A methionine on a strand of the target lies between two parts of the binder, touched by both its first helix and its first strand. The target is a phospholipase/carboxylesterase/thioesterase domain-containing protein from Oceanospirillales, and the binder is an 88-residue minibinder. All structures and binding outcomes described here are computed predictions, not measurements.

Target sequence: MSDNDQIVINPAGDAPADACMIILHGLGADGRDFEPVARMMPRPDYAQVRFIMPHAPRLPVTVNGGMVMPAWYDILEMSLDRRVDEQQLRQSAQRIQAIIGEQIAAGIDSRRILVSGFSQGGAVAYEAALSFEQPLGGLLAMSTYLATADSIELAEANREMPIEIHHGNMDPVVPEALGRAAHSRLESLGYTPRYRQYPMAHAVCPQQIADIGEWMVSRLSQ

Starting design: GLSPERLALLIDSISKIAKNLINHDSDEPAIEGKLDGKPHRIDLDDVKKRAEAIAPASSPDHRKVIADLFLDDARKILGLPDDFEFPI

Predicted structure:
């Protein structure tokens, strides 16, 4: 797979991968944004993890004045509920599901595949993981919102999937209220997400990176 | 004007683009659009031409100068001070 579509970090020493973590970047960034985070992750003996960080295509973004930039979907309004182009969001989620399918076809147990995303990428991660028809190891949603709460077709296969939600309490880009709303909505839908708050803006902090590592290890130790 | 939330999103988005310009070569097309009905344009080919005069492509500073000039153009579009620091 070329650097034109995604960044891939394979396990060391030509060991075959037996687990996968997909990490989706935020608006304006690309797949390289989380590469340092992936390289900092623990490498336990029981998990040969492949990290996959796809690049979003370039799209005009309405709330940014139509500026063309890397984006998973268009943002139509900055209302409290944040109106988005749901067709583009679902198309991005389907691309992520195709990547998951390729990993399963390559021999990775679906229960050892983790889906994660930051900001706009987190909204895509929600749609991709919660609607996927095979059981996944976990979903990590960072500084984001559940954009498709009213329209998503939830898959029975992932009713029990662990969900981790992280958010900065000083986030001016995605107010924490949106992360809290996602948590509450998931609880009302029967999920049991774990929520972690950090003293930061729209960012990823060092304690959070450590917690991501602990979360990954916990998901893959089972 | 722009609401504080939209401005924060724009600043964050532009900062990410600038970081990409610093860290790797980019052949992306011009960035253009409208803010509050007014057209705005950053022509990356023009930015790269201006950067070449300061730090040519052979210089280790080349990508940094491209990003700096891009951010200068962005400050003007957003009405930010000349010394506004983008979070990169």
């Amino acid at each position: 797979m070329s650097d034109n579509d995604q960044i891939v970090i394979n396990p060391a020493g030509d060991a075959p991968a037996d687990a996968c973590m997909i990490i989706l970047h935020g608006l304006g960034a690309d797949g390289r944004d989380f590469e340092p985070v992936a390289r900092m992750m623990p490498r336990p003996d029981y998990a040969q993890v492949r990290f996959i960080m796809p690049h979003a295509p370039r799209l005009p973004v309405t709330v940014n004045g139509g500026m063309v930039m890397p984006a998973w979907y268009d943002i139509l309004e900055m209302s409290l509920d944040r109106r988005v182009d749901e067709q583009q969001l679902r198309q991005s989620a389907q691309r992520i599901q195709a990547i998951i399918g390729e990993q399963i076809a390559a021999g990775i147990d679906s229960r050892r595949i983790l889906v994660s995303g930051f900001s706009q990428g987190g909204a895509v991660a929600y749609e991709a993981a919660l609607s996927f028809e095979q059981p996944l190891g976990g979903l990590l949603a960072m500084s984001t919102y559940l954009a498709t709460a009213d329209s998503i077709e939830l898959a029975e296969a992932n009713r029990e999937m662990p969900i981790e939600i992280h958010h900065g309490n000083m986030d001016p880009v995605v107010p924490e209220a949106l992360g809290r709303a996602a948590h509450s909505r998931l609880e009302s839908l029967g999920y049991t997400p774990r929520y972690r708050q950090y003293p930061m803006a729209h960012a990823v902090c060092p304690q959070q990176i450590a917690d991501i590592g602990e979360w990954m290890v916990s998901r893959l130790s089972q | 004007g722009l609401s504080p939330e939209r401005l924060a999103l724009l600043i964050d988005s532009i900062s990410k683009i600038a970081k990409n310009l610093i860290n790797h070569d980019s052949d992306e097309p011009a960035i253009e659009g409208k803010l509050d009905g007014k057209p705005h344009r950053i022509d990356l080919d023009d930015v790269k031409k201006r950067a070449e005069a300061i730090a040519p492509a052979s210089s280790p500073d080349h990508r940094k100068v491209i990003a700096d000039l891009f951010l200068d153009d962005a400050r003007k579009i957003l009405g930010l001070p000349d010394d506004f620091e983008f979070p990169i």

Each trial mutates the working design, meaning the best so far. Residues belong to the binder unless marked as the target's.

Trial 1 changes S to A at position 13, where the helix serine hydrogen-bonds to target N64 and touches target L27 and M69. Predicted affinity following the mutation turns out about unchanged, and it is not kept. Alanine retains only target L27, while E32 gains a backbone hydrogen bond to target V68. The hydroxyl seems dispensable, or its loss is offset.

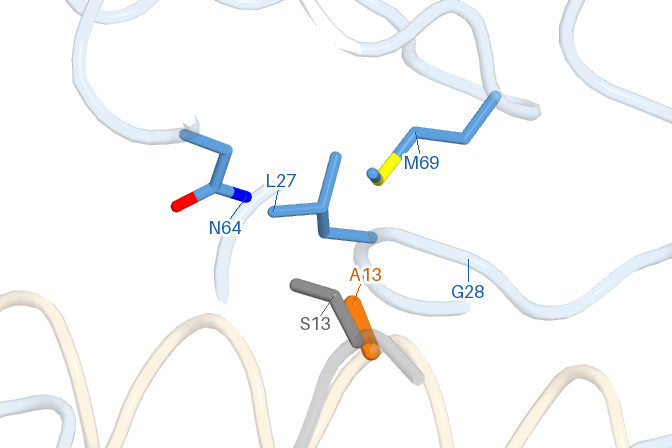
S to A at position 13, with the old side chain gray, the new one orange and target L27, N64 and M69 blue. Only one of the repeated predictions is pictured each time, with dashes for its possible hydrogen bonds; the text goes by what most predictions agree on, which may be fewer bonds.

Trial 2 changes E to Q at position 28, K to T at 34 and I to Y at 77. E28 forms a salt bridge with target R58, K34 pairs backbones with target G65, and I77 grazes target M67. In summary, the prediction is a neutral change, and the working design stands. Q28 still touches target R58, and Y77 rests against target M67. T34 keeps the backbone bond, which needs no particular side chain.

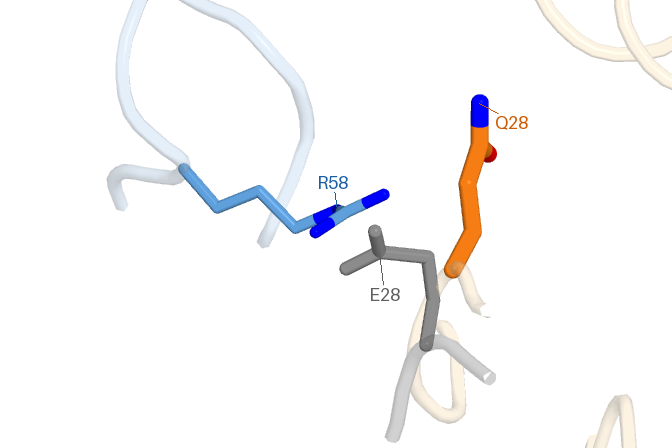
E to Q at position 28, beside target R58.

Trial 3 changes I to E at position 17 and E to W at 32. I17 lies against target M69, while E32 skims target G66 to V68. In the model, the pair appears to compromise binding severely and is dropped. The variant cannot be placed reliably, so its contacts are unknown. A charge facing nonpolar methionine is one possible cause.

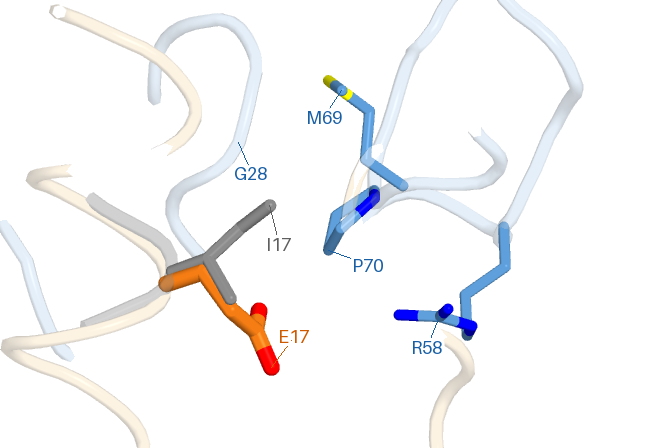
I to E at position 17, overlaid on the earlier pose near target M69 and P70.

Trial 4 changes S to D at position 58, a binder loop residue with no lasting target contact. Introducing it gives an improvement in predicted binding, and it enters the working design. The aspartate makes no stable contact either, so the interface does not explain the gain.

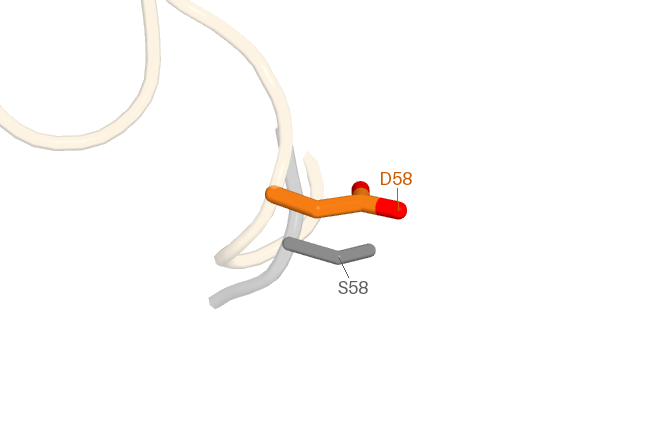
S to D at position 58, with no target residue close enough to show.

Trial 5 changes R to D at position 6, A to Y at 8 and I to M at 31. R6 hydrogen-bonds to the target V63 backbone and touches target M78; A8 meets target P172, and I31 target M67. Computed affinity turns out much lower, and the set is discarded. The nonpolar contacts persist, but aspartate cannot donate arginine's hydrogen bond, which may account for part of the loss.

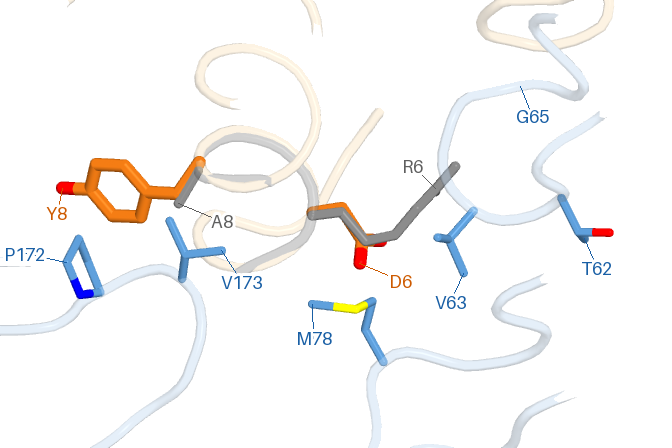
R to D at position 6 and A to Y at 8, near target V63, M78 and P172.

Trial 6 changes N to D at position 20, H to W at 24 and E to M at 28. N20 hydrogen-bonds to the target G28 backbone and H24 to target D30 and R32, while E28 here only brushes target R58. The predicted result is a setback, and none is kept. Those hydrogen bonds disappear, as does the contact of I17 with target M69, although W24 touches target R32 and M28 target R58 and P70. D20 sits near target D30, suggesting charge repulsion.

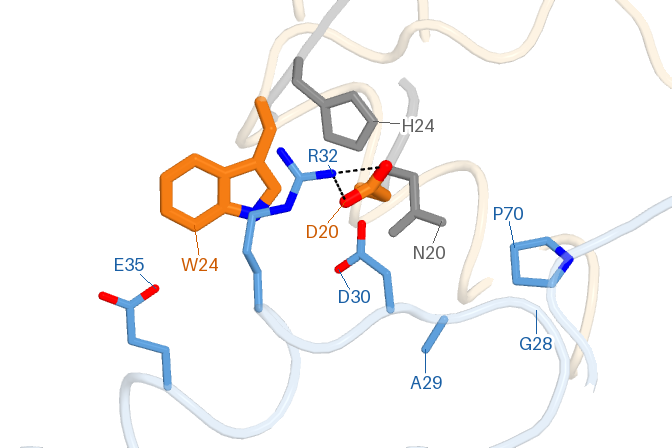
N to D at position 20 and H to W at 24, near target G28, D30 and R32.

Trial 7 changes A to M at position 8, L to N at 10 and D to L at 12. A8 touches target P172, L10 target N64 and M67, and D12 target V173. As modelled, the set appears to weaken binding greatly and is rejected. M8 shifts to target V173 and L12 to target H202. N10 hydrogen-bonds to target V63 and N64, and K16 gains a salt bridge with target D33. These polar gains may not repay the lost leucine contact with target M67.

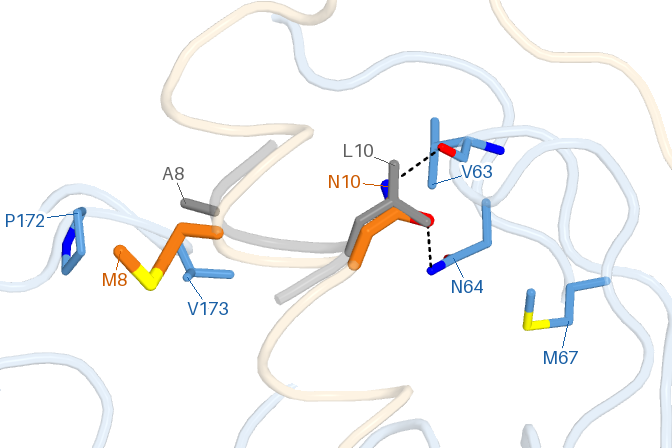
L to N at position 10 and A to M at 8, near target N64, M67 and V173.

Trial 8 changes I to F at position 14 and K to N at 16. I14 has no consistent partner, and K16 lies along target G28 and A29. Introduce both and predicted binding improves, so they join the working design. F14 and L35 now reach target M67, though S13 leaves target L27. N16 keeps lysine's contacts and hydrogen-bonds to the target L27 backbone. Either the larger ring or the short amide could be responsible.

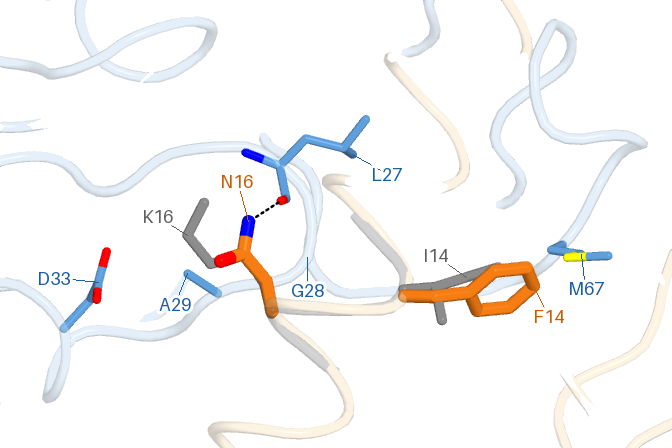
K to N at position 16 and I to F at 14, near target L27, G28, A29 and M67.

Trial 9 changes R to Q at position 6, N to Q at 16 and E to D at 28. The old residues bond to target V63, L27 and R58, respectively. Expected affinity following these conservative mutations turns out lower, and they are dropped. Q6 keeps its hydrogen bond but loses target M78, and D28 keeps the salt bridge. Q16 loses its hydrogen bond, perhaps because the extra methylene misplaces the amide.

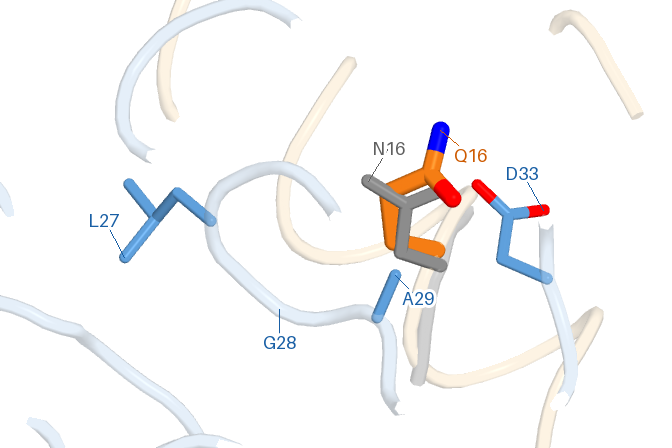
N to Q at position 16, beside target L27, G28 and A29.

Trial 10 changes A to V at position 8, N to D at 16 and E to D at 32. A8 touches target P172 and V173, N16 bonds to target L27, and E32 skims the target strand. Overall, the prediction is a large setback, leaving the working design unchanged. V8 keeps its partners and D32 pairs backbones with target V68. D16 loses the bond to target L27, plausibly because it matches asparagine's shape but lacks its donor group.

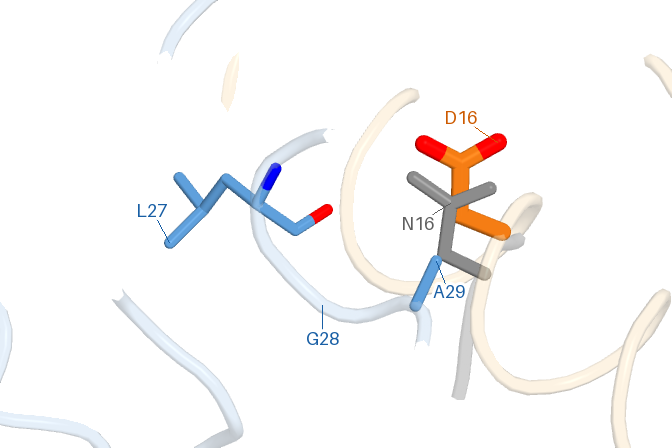
N to D at position 16, beside target L27, G28 and A29.

Trial 11 changes S to D at position 13, E to D at 28 and A to L at 30. S13 contacts target N64 and M69, E28 pairs with target R58, and A30 has no regular partner. By computation, the set appears to compromise binding badly and is discarded. These contacts survive, D13 adds target L27, and L30 grazes target R58 and V68. The contacts do not explain the decline, though burying a charge at position 13 could be costly.

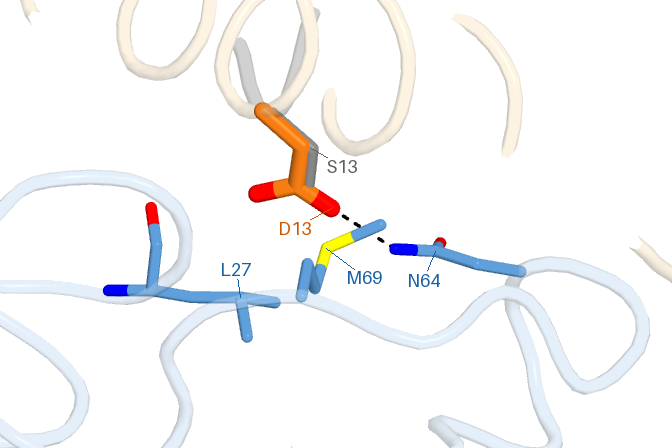
S to D at position 13, among target L27, N64 and M69.

Trial 12 changes N to L at position 16 and E to Y at 28, replacing the partners of the target L27 backbone and target R58. Introducing them brings a steep decline in predicted binding, and neither is kept. No dependable binding arrangement emerges. Removing a hydrogen bond donor and a salt bridge together is a possible cause.

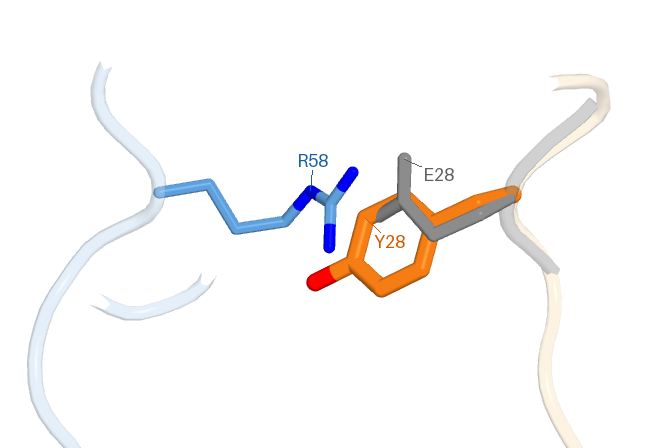
E to Y at position 28, overlaid on the earlier pose beside target R58.

Trial 13 combines N to L at position 16 with L to Q at 35. N16 bonds to target L27, and L35 touches target M67. Modelled affinity turns out far lower, and the pair is rejected. L16 still lies along target G28 and A29, but without the hydrogen bond. Q35 disengages, and I17 loses target M69. Both polar and nonpolar losses may contribute.

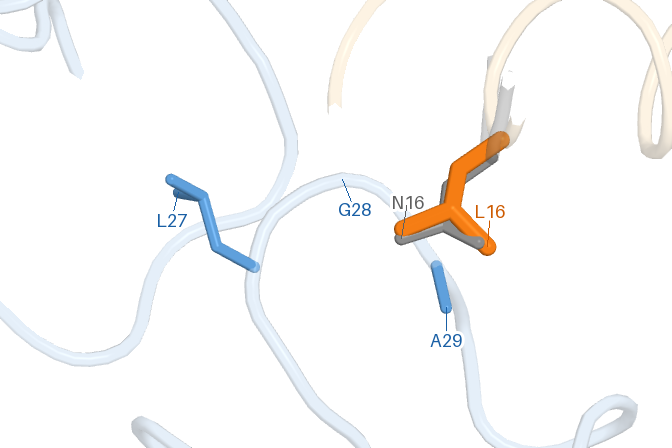
N to L at position 16, beside target L27, G28 and A29.

Trial 14 changes I to K at position 31, G to M at 33 and D to G at 73. I31 touches target M67, G33 grazes target G65 and M67, and D73 has no persistent target contact. In sum, the prediction is an improvement, and all three are carried forward. K31 keeps target M67 and hydrogen-bonds to the target V68 backbone, while M33 settles against target G65 and M67. These gains seem to outweigh looser contact at E28 and L35, though no mutation is tested alone.

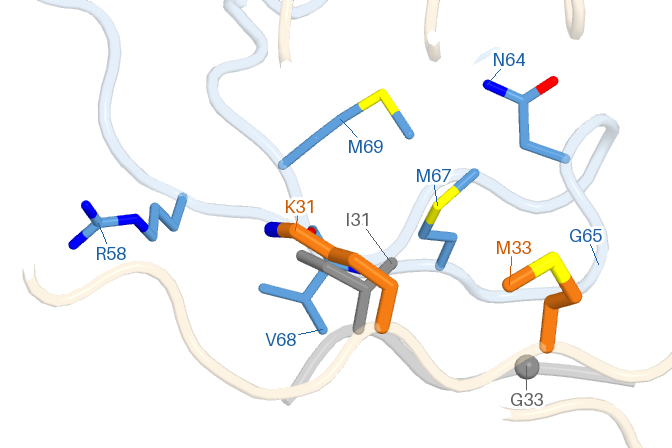
I to K at position 31 and G to M at 33, near target G65, M67 and V68.

Trial 15 changes N to Y at position 20 and K to V at 31, whose side chains bond to the backbones of target G28 and V68, respectively. In the prediction, the pair appears to compromise binding and is dropped. Y20 touches target D30, which loses its bond to H24, and V31 retains only target M67. The loss of hydrogen bonds at both sites is a likely reason.

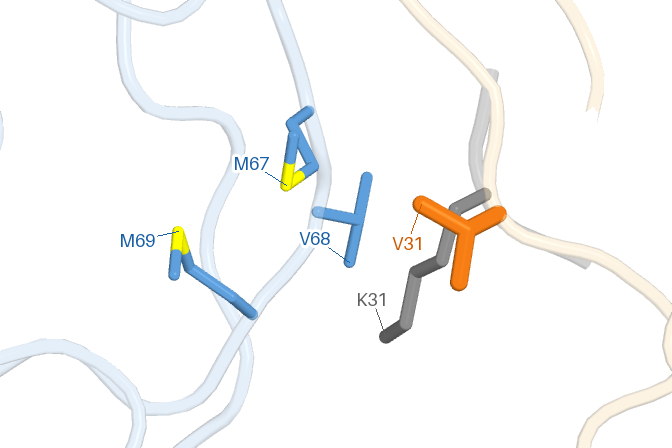
K to V at position 31, beside target M67, V68 and M69.

The best design is that of trial 14, predicted to bind far better than the start, with a confidently modelled interface. It carries I to F at position 14, K to N at 16, I to K at 31, G to M at 33, S to D at 58 and D to G at 73.

Final design: GLSPERLALLIDSFSNIAKNLINHDSDEPAKEMKLDGKPHRIDLDDVKKRAEAIAPADSPDHRKVIADLFLDGARKILGLPDDFEFPI

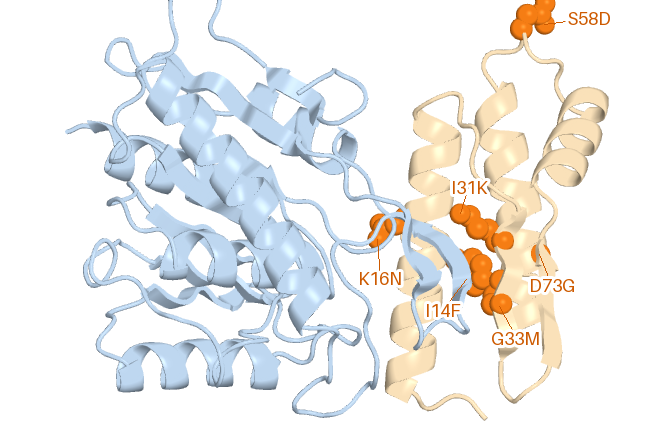
The final complex, with the target pale blue, the binder pale orange and side chains that differ from the start as orange spheres.

The predictions favor a binder that covers the target's methionines with nonpolar groups: F14, M33 and the aliphatic stem of K31 around target M67, I17 on target M69, and L9 against target M78. They also favor side chains that hydrogen-bond to target backbone, with R6, N16, N20 and K31 reaching target V63, L27, G28 and V68, respectively. H24 adds polar contacts with target D30 and R32, and position 13 accepts a small neutral residue. The salt bridge from E28 to target R58 seems less essential.

Although most mutations are tested in groups, the predictions argue against acidic residues at positions 6, 13, 16, 17 and 20, against polar replacements for L10 and L35, and against exchanging the short amide at position 16 for a longer or nonpolar side chain.